A Nanobody Against a PUA Domain-Containing Protein

The starting design is a nanobody that sets all three CDR loops against a largely helical surface of its target, a PUA domain-containing protein from Candidatus Marsarchaeota group 2.

Target sequence: MVIKSWANLNFSTTIKYFKLHFISFKLSKQETDRFKVLLDYIGFDKKKDELWVLKIDKHLKAYLLNNKFPLLFEKDNCIFPTVIAAKTFEGYYSEAMVDQGAKPHILNGADLMAPGILSIDLKDSSNIVVIKSEDGAVLAVGRLVKDFIDSLNRKHGKVAENIHYLNDKLYRLLALRRGS

Starting design: QVQLVESGGGLVQAGGSLRLSCAASGRTFRSFNMGWFRQAPGKEREIVGAIDGLSLETYYADSVRGRVTISRDYAQNTVYLQMNSLKPEDTAVYYCAAAIIVLPDGVTRPSLWDYWGQGTQVTVSS

Structure prediction before any mutation:
């Protein structure tokens, strides 16, 4: 089987532009405490673990567990998990399961629409939703829109904005940071 | 701290089967891309197959396609390589590897994999 979903990345030009933004900095204890609730959930050990920030541009930062594992990103001052973290630490965020028809659209950056949703498990802790397919694959991280309940009840309309998805620009940048 | 330990290697007759296991430690196992590499004497380490940690899609090298299957057991933090219809040319040390992120262009490149086991010997007799 040839893996087509891992192909078709046009990253050579992107590598040149983003390489200057790959400097990471260790956060202080005080700066790390900003994320205390999630860090407690994942078993962050203050004696062994460190949180690092990778400043990608003025509107985009990534937070790396032990300068390796992409845990979170901040986009326009909003905090989201990476798809990598969402898979690792299942159960922390709301989850939406989509049908096979919605899967390729989500993986191309489409917003989460009510007709494509097979099930949804909501958490009250945030407006973040992890978008999954029925085989257990993690596809994307979204932000629930204000009126998402109405969309679900009508089975029509937007439920979440697609913020970050497998093999998007952020995902590719995080991969190339390690490989460059 | 991530550690990978392979087991299940041994001597087997051509046409036979083996299942290799890779026990992983660490809290981040669920998202790891997991791969199996092998190295025969005097040859470079080469990919056998891999499973994507997020999409769950699999990759297999042409030399083993149709004869091997990668699977995962999340409860036991273990990855398996089931090898069937073994040939003498499959004789090698088999290594389990893990990568936090690996792009498709890099899946075959050992240098892009973050963690490695010590290896387990597989010997296929004629």
């Amino acid at each position: 089987m040839v893996i087509k979903s891992w192909a078709n990345l046009n990253f050579s030009t992107t590598i040149k532009y983003f390489k200057l933004h790959f400097i990471s900095f260790k956060l202080s204890k005080q700066e790390t405490d900003r994320f205390k609730v999630l860090l407690d959930y994942i078993g962050f050990d203050k004696k062994k673990d460190e949180l690092w920030v990778l400043k990608i541009d003025k509107h985009l930062k990534a937070y790396l567990l032990n300068n390796k594992f992409p845990l979170l990103f901040e986009k326009d001052n909003c905090i989201f998990p990476t798809v990598i973290a969402a898979k690792t630490f299942e159960g922390y965020y709301s989850e939406a399961m989509v049908d096979q028809g919605a899967k390729p659209h989500i993986l191309n950056g489409a917003d989460l629409m009510a007709p494509g949703i097979l099930s949804i498990d909501l958490k009250d802790s945030s407006n973040i939703v992890v978008i999954k397919s029925e085989d257990g694959a993690v596809l994307a991280v979204g932000r629930l829109v204000k009126d998402f309940i109405d969309s679900l009840n009508r089975k029509h309309g937007k439920v979440a904005e697609n913020i970050h998805y497998l093999n998007d620009k952020l995902y590719r940048l995080l991969a190339l940071r390690r490989g460059s | 701290q991530v550690q990978l330990v392979e087991s299940g290697g041994g001597l087997v007759q051509a046409g036979g089967s083996l299942r290799l296991s890779c026990a992983a430690s660490g809290r981040t196992f669920r998202s790891f891309n997991m791969g199996w590499f092998r190295q025969a004497p005097g040859k470079e380490r080469e990919i056998v197959g891999a499973i994507d940690g997020l999409s769950l899609e699999t990759y297999y090298a042409d030399s083993v396609r149709g004869r091997v299957t990668i699977s995962r057991d999340y409860a036991q933090n273990t990855v398996y390589l089931q090898m069937n219809s073994l040939k003498p040319e499959d004789t090698a040390v088999y290594y389990c590897a893990a990568a936090i992120i690996v792009l498709p262009d890099g899946v075959t490149r050992p240098s892009l994999w973050d963690y490695w086991g010590q290896g387990t010997q597989v010997t296929v007799s004629s």

Numbering is sequential along each chain, not by an antibody scheme. CDR1 lies against the target's Phe69 and Thr88 and forms salt bridges with its Asp49 and Glu90. CDR2 meets target Val83, Ile84 and Leu166, while CDR3 covers the target helix bearing Tyr171 and Ala175. Nothing is measured in a laboratory: every structure and outcome is a computed prediction.

Round 1. With threonine 28 to phenylalanine and arginine 30 to serine, both in CDR1, predicted affinity is higher than at the start. Phe28 keeps threonine's contacts with target Phe69 and Thr88 and also reaches Leu65, while Ser30 gives up the salt bridge to target Glu90. The ring plausibly buries more hydrophobic surface, though neither edit is tested alone. This becomes the working design.

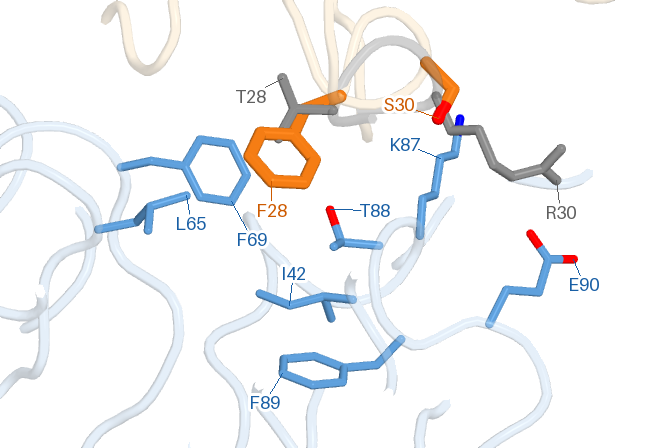
Threonine 28 to phenylalanine and arginine 30 to serine near target Leu65, Phe69 and Glu90, with old side chains gray, new ones orange and target residues blue. Throughout, dashed lines are the polar contacts of just the one model drawn; the text follows the consensus of the predictions, so the two can differ.

Round 2. Alanine 50 to isoleucine, aspartate 52 to isoleucine and serine 55 to leucine in CDR2, with arginine 109 to phenylalanine in CDR3, reduce predicted binding. Ile50 gains target Ile3 and Leu55 packs against Trp6 and Leu166, but Ile52 only grazes Trp6, and Phe109 finds no lasting partner. Binder Leu54 loses target Ile84, so the added bulk may disturb existing packing. The edits are dropped.

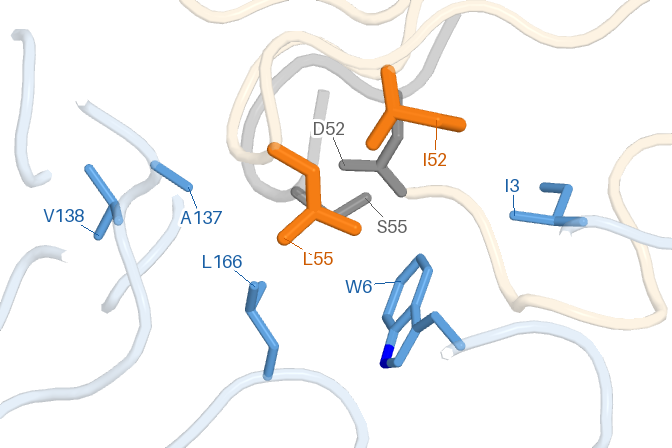
Serine 55 to leucine and aspartate 52 to isoleucine, with target Ile3, Trp6 and Leu166.

Round 3. The CDR1 variant with arginine 27 to isoleucine and serine 31 to asparagine is set against the working design, and its predicted binding is far inferior. No reliable placement emerges. Isoleucine cannot replace the salt bridge to target Asp49, and asparagine may crowd serine's place beside target Phe69. Neither is kept.

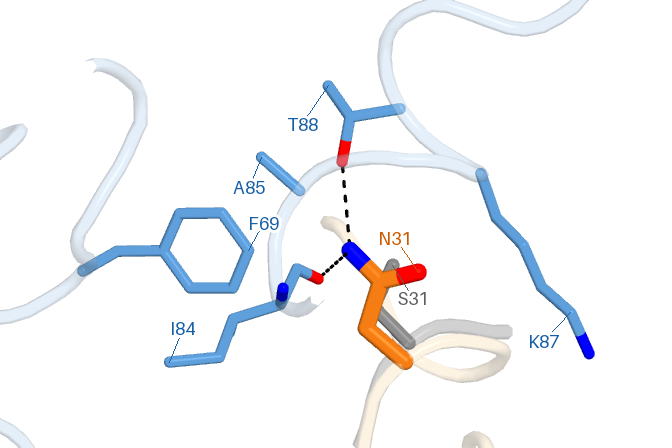
Serine 31 to asparagine, with target Phe69, Ile84 and Thr88.

Round 4. The model estimates that glycine 53 to arginine and leucine 54 to asparagine, in CDR2, greatly diminish binding, leaving the complex uncertain. Gly53 had bonded through its backbone to target Lys87, which arginine might repel. Asparagine seems ill suited to leucine's hydrophobic site among target Val83, Ile84, Val138 and Leu166. Both are discarded.

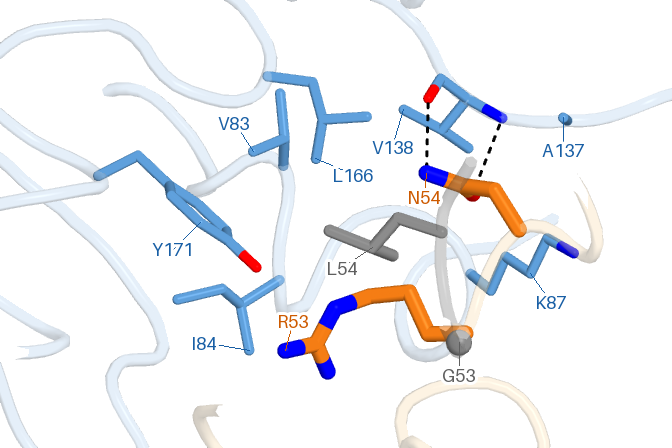
Leucine 54 to asparagine and glycine 53 to arginine, with target Ile84, Lys87 and Leu166.

Round 5. Leucine 112 to alanine and aspartate 114 to serine modify CDR3, and predicted affinity falls. Leu112 had brushed target Arg178 and Asp114 had formed a salt bridge with it; neither replacement holds a contact. Binder Ile101 also loses Arg178, suggesting that releasing this arginine is costly. The working design stands.

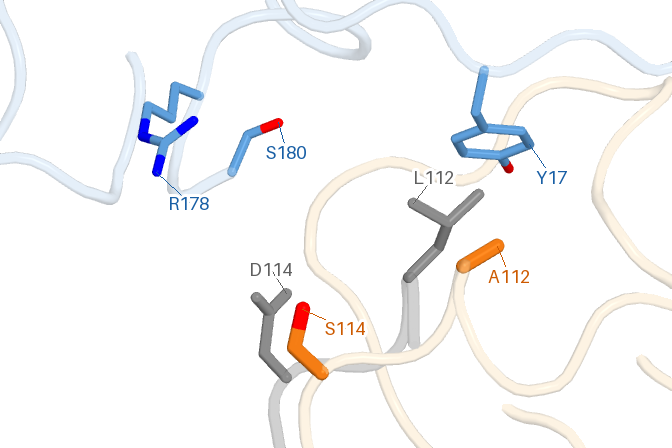
Leucine 112 to alanine and aspartate 114 to serine, with target Arg178.

Round 6. For alanine 50 to threonine with leucine 54 to valine, in CDR2, computed affinity is higher. Position 50 has no stable contact before or after, and Val54 retains leucine's hydrophobic partners and its backbone hydrogen bond to target Val138. Binder Ser31 regains packing against target Thr88, but the contacts do not clearly explain the gain. Both edits are carried forward.

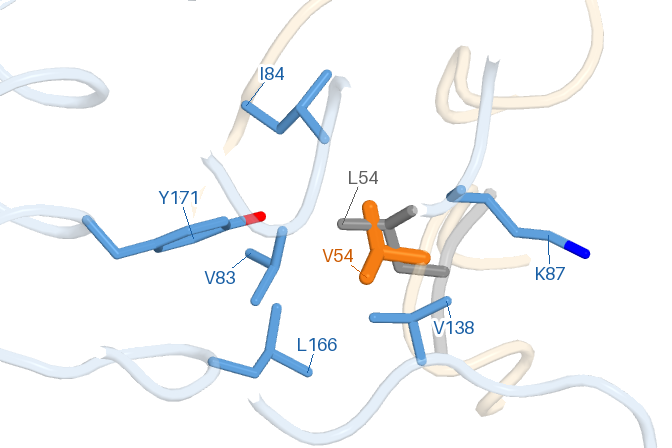
Leucine 54 to valine, with target Val83, Ile84, Val138 and Leu166.

Round 7. Phenylalanine 28 to threonine and valine 54 to leucine, both reversions, sharply reduce predicted binding. Leu54 makes the same contacts as valine, whereas Thr28 only skims target Phe69 and Thr88 and loses Leu65 and Phe89. The missing ring is therefore the likelier cause. The working design is retained.

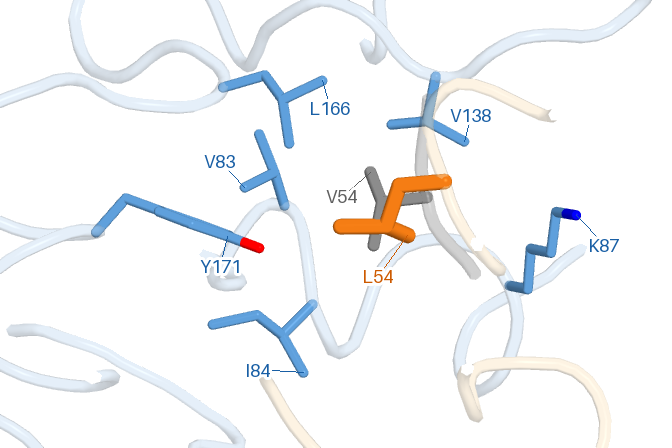
Valine 54 to leucine, with target Val83, Ile84, Val138 and Leu166.

Round 8. Against the working design, the CDR2 variant with serine 55 to tryptophan and glutamate 57 to aspartate shows far inferior modelled binding. Trp55 packs against target Leu166 and Asn167, where serine made little contact, but the shorter Asp57 loses the salt bridge to target Lys103. Binder Ser31 also stops packing against target Lys87 and Thr88, perhaps because the pose shifts. Neither edit is adopted.

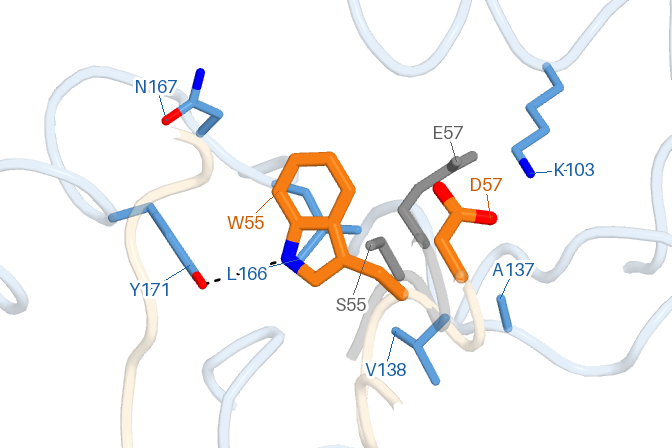
Serine 55 to tryptophan and glutamate 57 to aspartate, with target Lys103, Leu166 and Asn167.

Round 9. Phenylalanine 28 to alanine and leucine 112 to phenylalanine are estimated to diminish binding greatly. Ala28 loses the ring's whole patch, and binder Phe29 moves onto target Phe69 and Thr88, apparently without compensating. Binder Ser31 loses its hydrogen bond to Thr88, while Phe112 meets target Gly179 instead of Arg178. The variant is set aside.

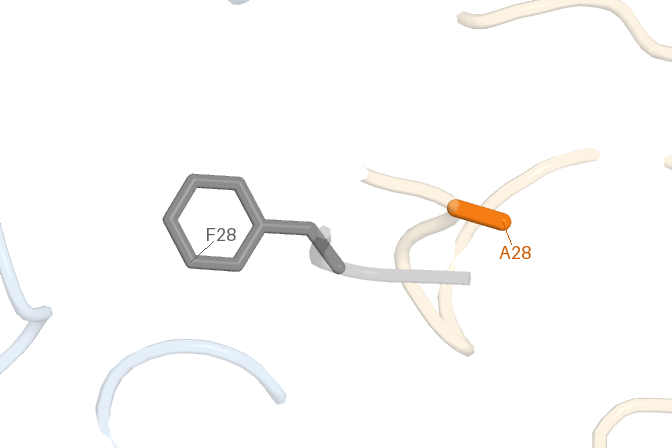
Phenylalanine 28 to alanine, with the old binder laid onto the new pose and no target residue near enough to draw.

Round 10. Through isoleucine 100 to tryptophan and aspartate 105 to methionine, in CDR3, expected affinity falls steeply, and no dependable pose remains. Asp105 had no regular partner, but Ile100 had packed against target Lys68 and Phe69, where tryptophan may be too large. Both are dropped.

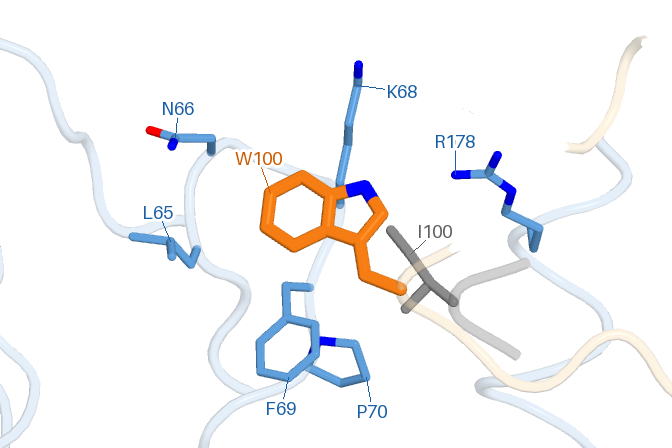
Isoleucine 100 to tryptophan, with target Lys68, Phe69 and Pro70.

Round 11. With serine 55 to asparagine, isoleucine 100 to threonine, arginine 109 to isoleucine and leucine 112 to phenylalanine, predicted affinity is much lower. The binder cannot be placed confidently. Of the replaced residues only Ile100 had packed firmly, and small, polar threonine may cover target Lys68 and Phe69 poorly. None is retained.

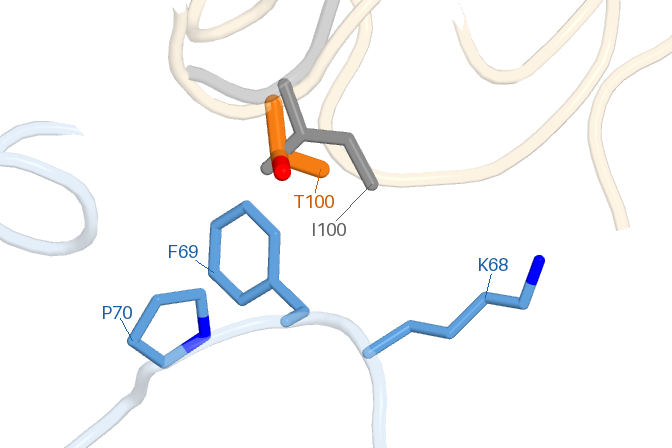
Isoleucine 100 to threonine, with target Lys68, Phe69 and Pro70.

Round 12. Serine 31 to glutamate and leucine 112 to phenylalanine markedly reduce computed binding. Glu31 still hydrogen bonds to target Thr88 but loses Ile84, while Phe112 gains target Phe11, Ile15 and a backbone hydrogen bond to Arg178. Binder Phe28 loses target Phe89 and binder Val54 loses Ile84, suggesting that the longer glutamate unsettles its neighbours. The working design is unchanged.

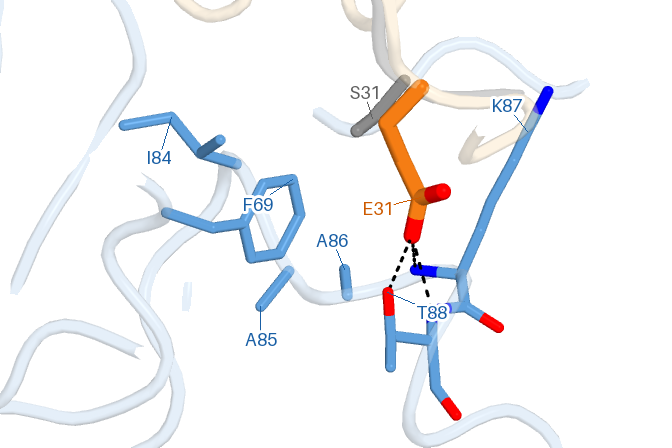
Serine 31 to glutamate, with target Ile84, Lys87 and Thr88.

Round 13. A variant combining arginine 27 to lysine, phenylalanine 28 to tyrosine, serine 31 to asparagine and leucine 103 to glutamine has far inferior predicted binding, with no trustworthy pose. Lysine keeps the charge facing target Asp49, but tyrosine and glutamine add polar groups at hydrophobic contacts, glutamine where Leu103 lay along target Tyr171, Arg172 and Ala175. Asparagine may again be too large. The effects cannot be separated, and none is kept.

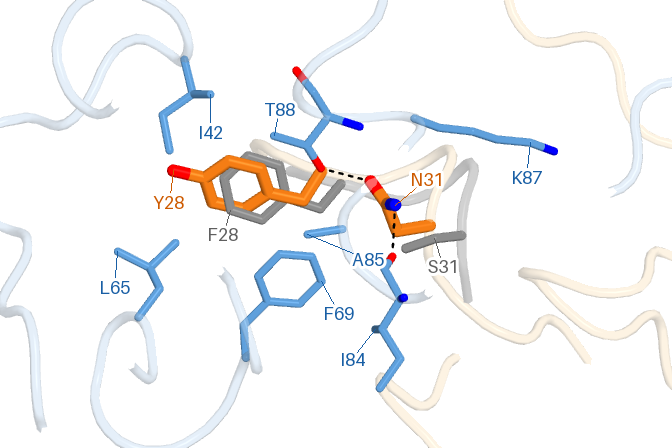
Serine 31 to asparagine and phenylalanine 28 to tyrosine, with target Leu65, Phe69 and Thr88.

Round 14. The model estimates that valine 54 to leucine, valine 102 to leucine, glycine 106 to glutamine and leucine 112 to phenylalanine together boost binding. Leu54 trades packing against target Val138 for Lys87 while keeping its backbone bond. In CDR3, Leu102 forms a backbone hydrogen bond to target Tyr171, which valine only grazed, and Gln106 newly brushes the end of that helix. Phe112 packs against target Arg178 and bonds to it through the backbone. CDR3 plausibly sits more snugly, although no edit can be credited alone. All enter the working design.

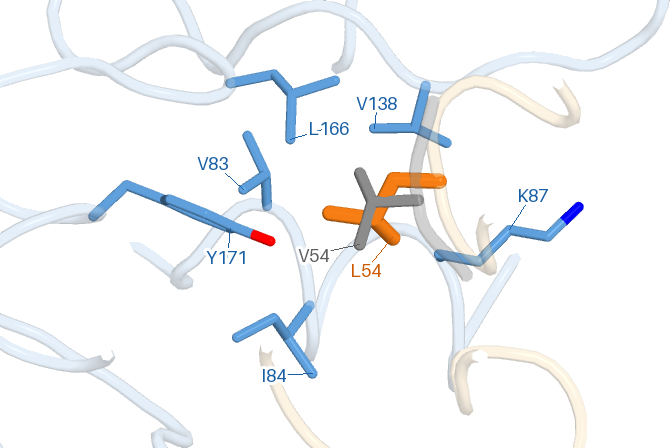
Valine 54 to leucine, with target Val83, Ile84, Lys87 and Leu166.

Round 15. With phenylalanine 28 to isoleucine and leucine 102 to aspartate, predicted affinity falls sharply. Ile28 retains target Phe69 and Thr88 but not Leu65 or Phe89, suggesting that hydrophobicity without the ring's reach is insufficient. Asp102 loses the hydrogen bond to target Tyr171. Both are discarded.

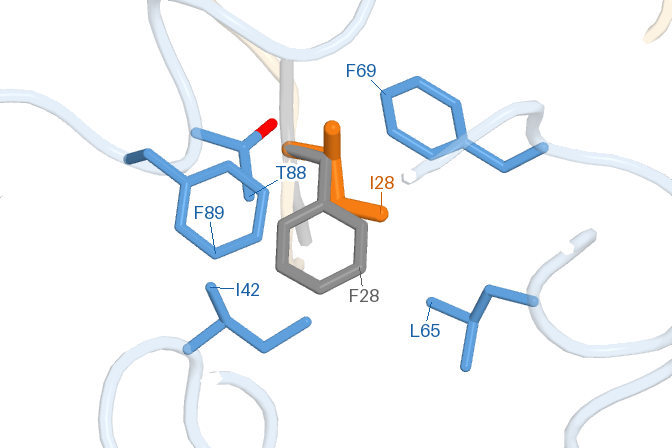
Phenylalanine 28 to isoleucine, with target Leu65, Phe69, Thr88 and Phe89.

Round 16. For phenylalanine 28 to glycine, glycine 53 to lysine, leucine 102 to phenylalanine and tyrosine 115 to arginine, expected affinity is far lower, and the pose is unresolved. Gly28 has no side chain to fill the ring's patch, and Phe102 adds bulk beside target Tyr171. Lys53 and Arg115 bring potentially repulsive charges where their predecessors grazed target Lys87 and Lys68. The edits are dropped.

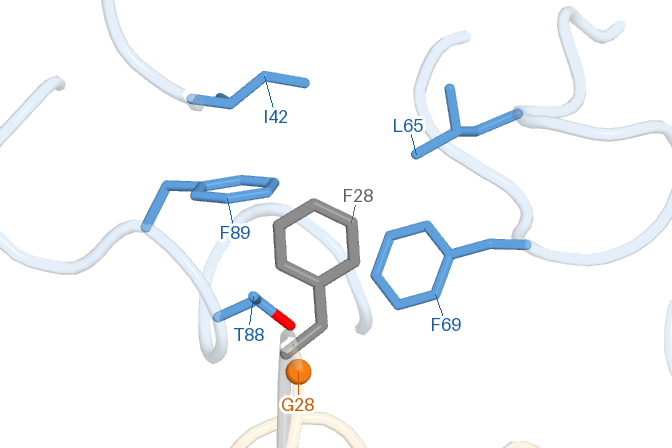
Phenylalanine 28 to glycine, laid onto the earlier design's pose, with target Leu65, Phe69 and Phe89.

The best design overall comes from round 14, with a confidently modelled interface and far better predicted binding than the start. It carries the new residues Phe28, Ser30, Thr50, Leu102, Gln106 and Phe112, with Leu54 restored.

Final design: QVQLVESGGGLVQAGGSLRLSCAASGRFFSSFNMGWFRQAPGKEREIVGTIDGLSLETYYADSVRGRVTISRDYAQNTVYLQMNSLKPEDTAVYYCAAAIILLPDQVTRPSFWDYWGQGTQVTVSS

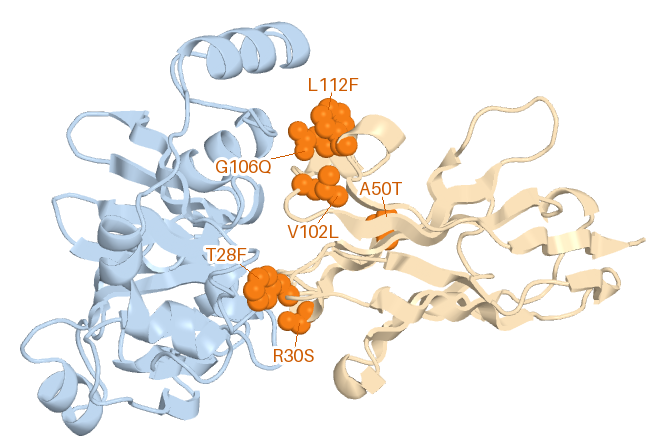
The final complex, with the target pale blue, the binder pale orange and side chains differing from the start as orange spheres.

Because edits always come in combination, the preferences at single positions are inferences. In CDR1, the predictions favor phenylalanine at 28, spanning target Leu65, Phe69, Thr88 and Phe89, with small Ser31 hydrogen bonding to target Thr88 and Arg27 paired with target Asp49. In CDR2, they favor glycine at 53 and leucine or valine at 54, against target Val83, Ile84 and Leu166. In CDR3, they favor aliphatic residues at 100 to 103, running from target Lys68 to the Tyr171 helix, and continued contact with target Arg178. Phe112 supplies that contact in the final design, though it also appears in poorer variants. They disfavor replacing the ring at 28, enlarging 31 or 55, adding positive charge near the target's lysines, putting tryptophan at 100, and placing polar side chains at 54, 100, 102 or 103.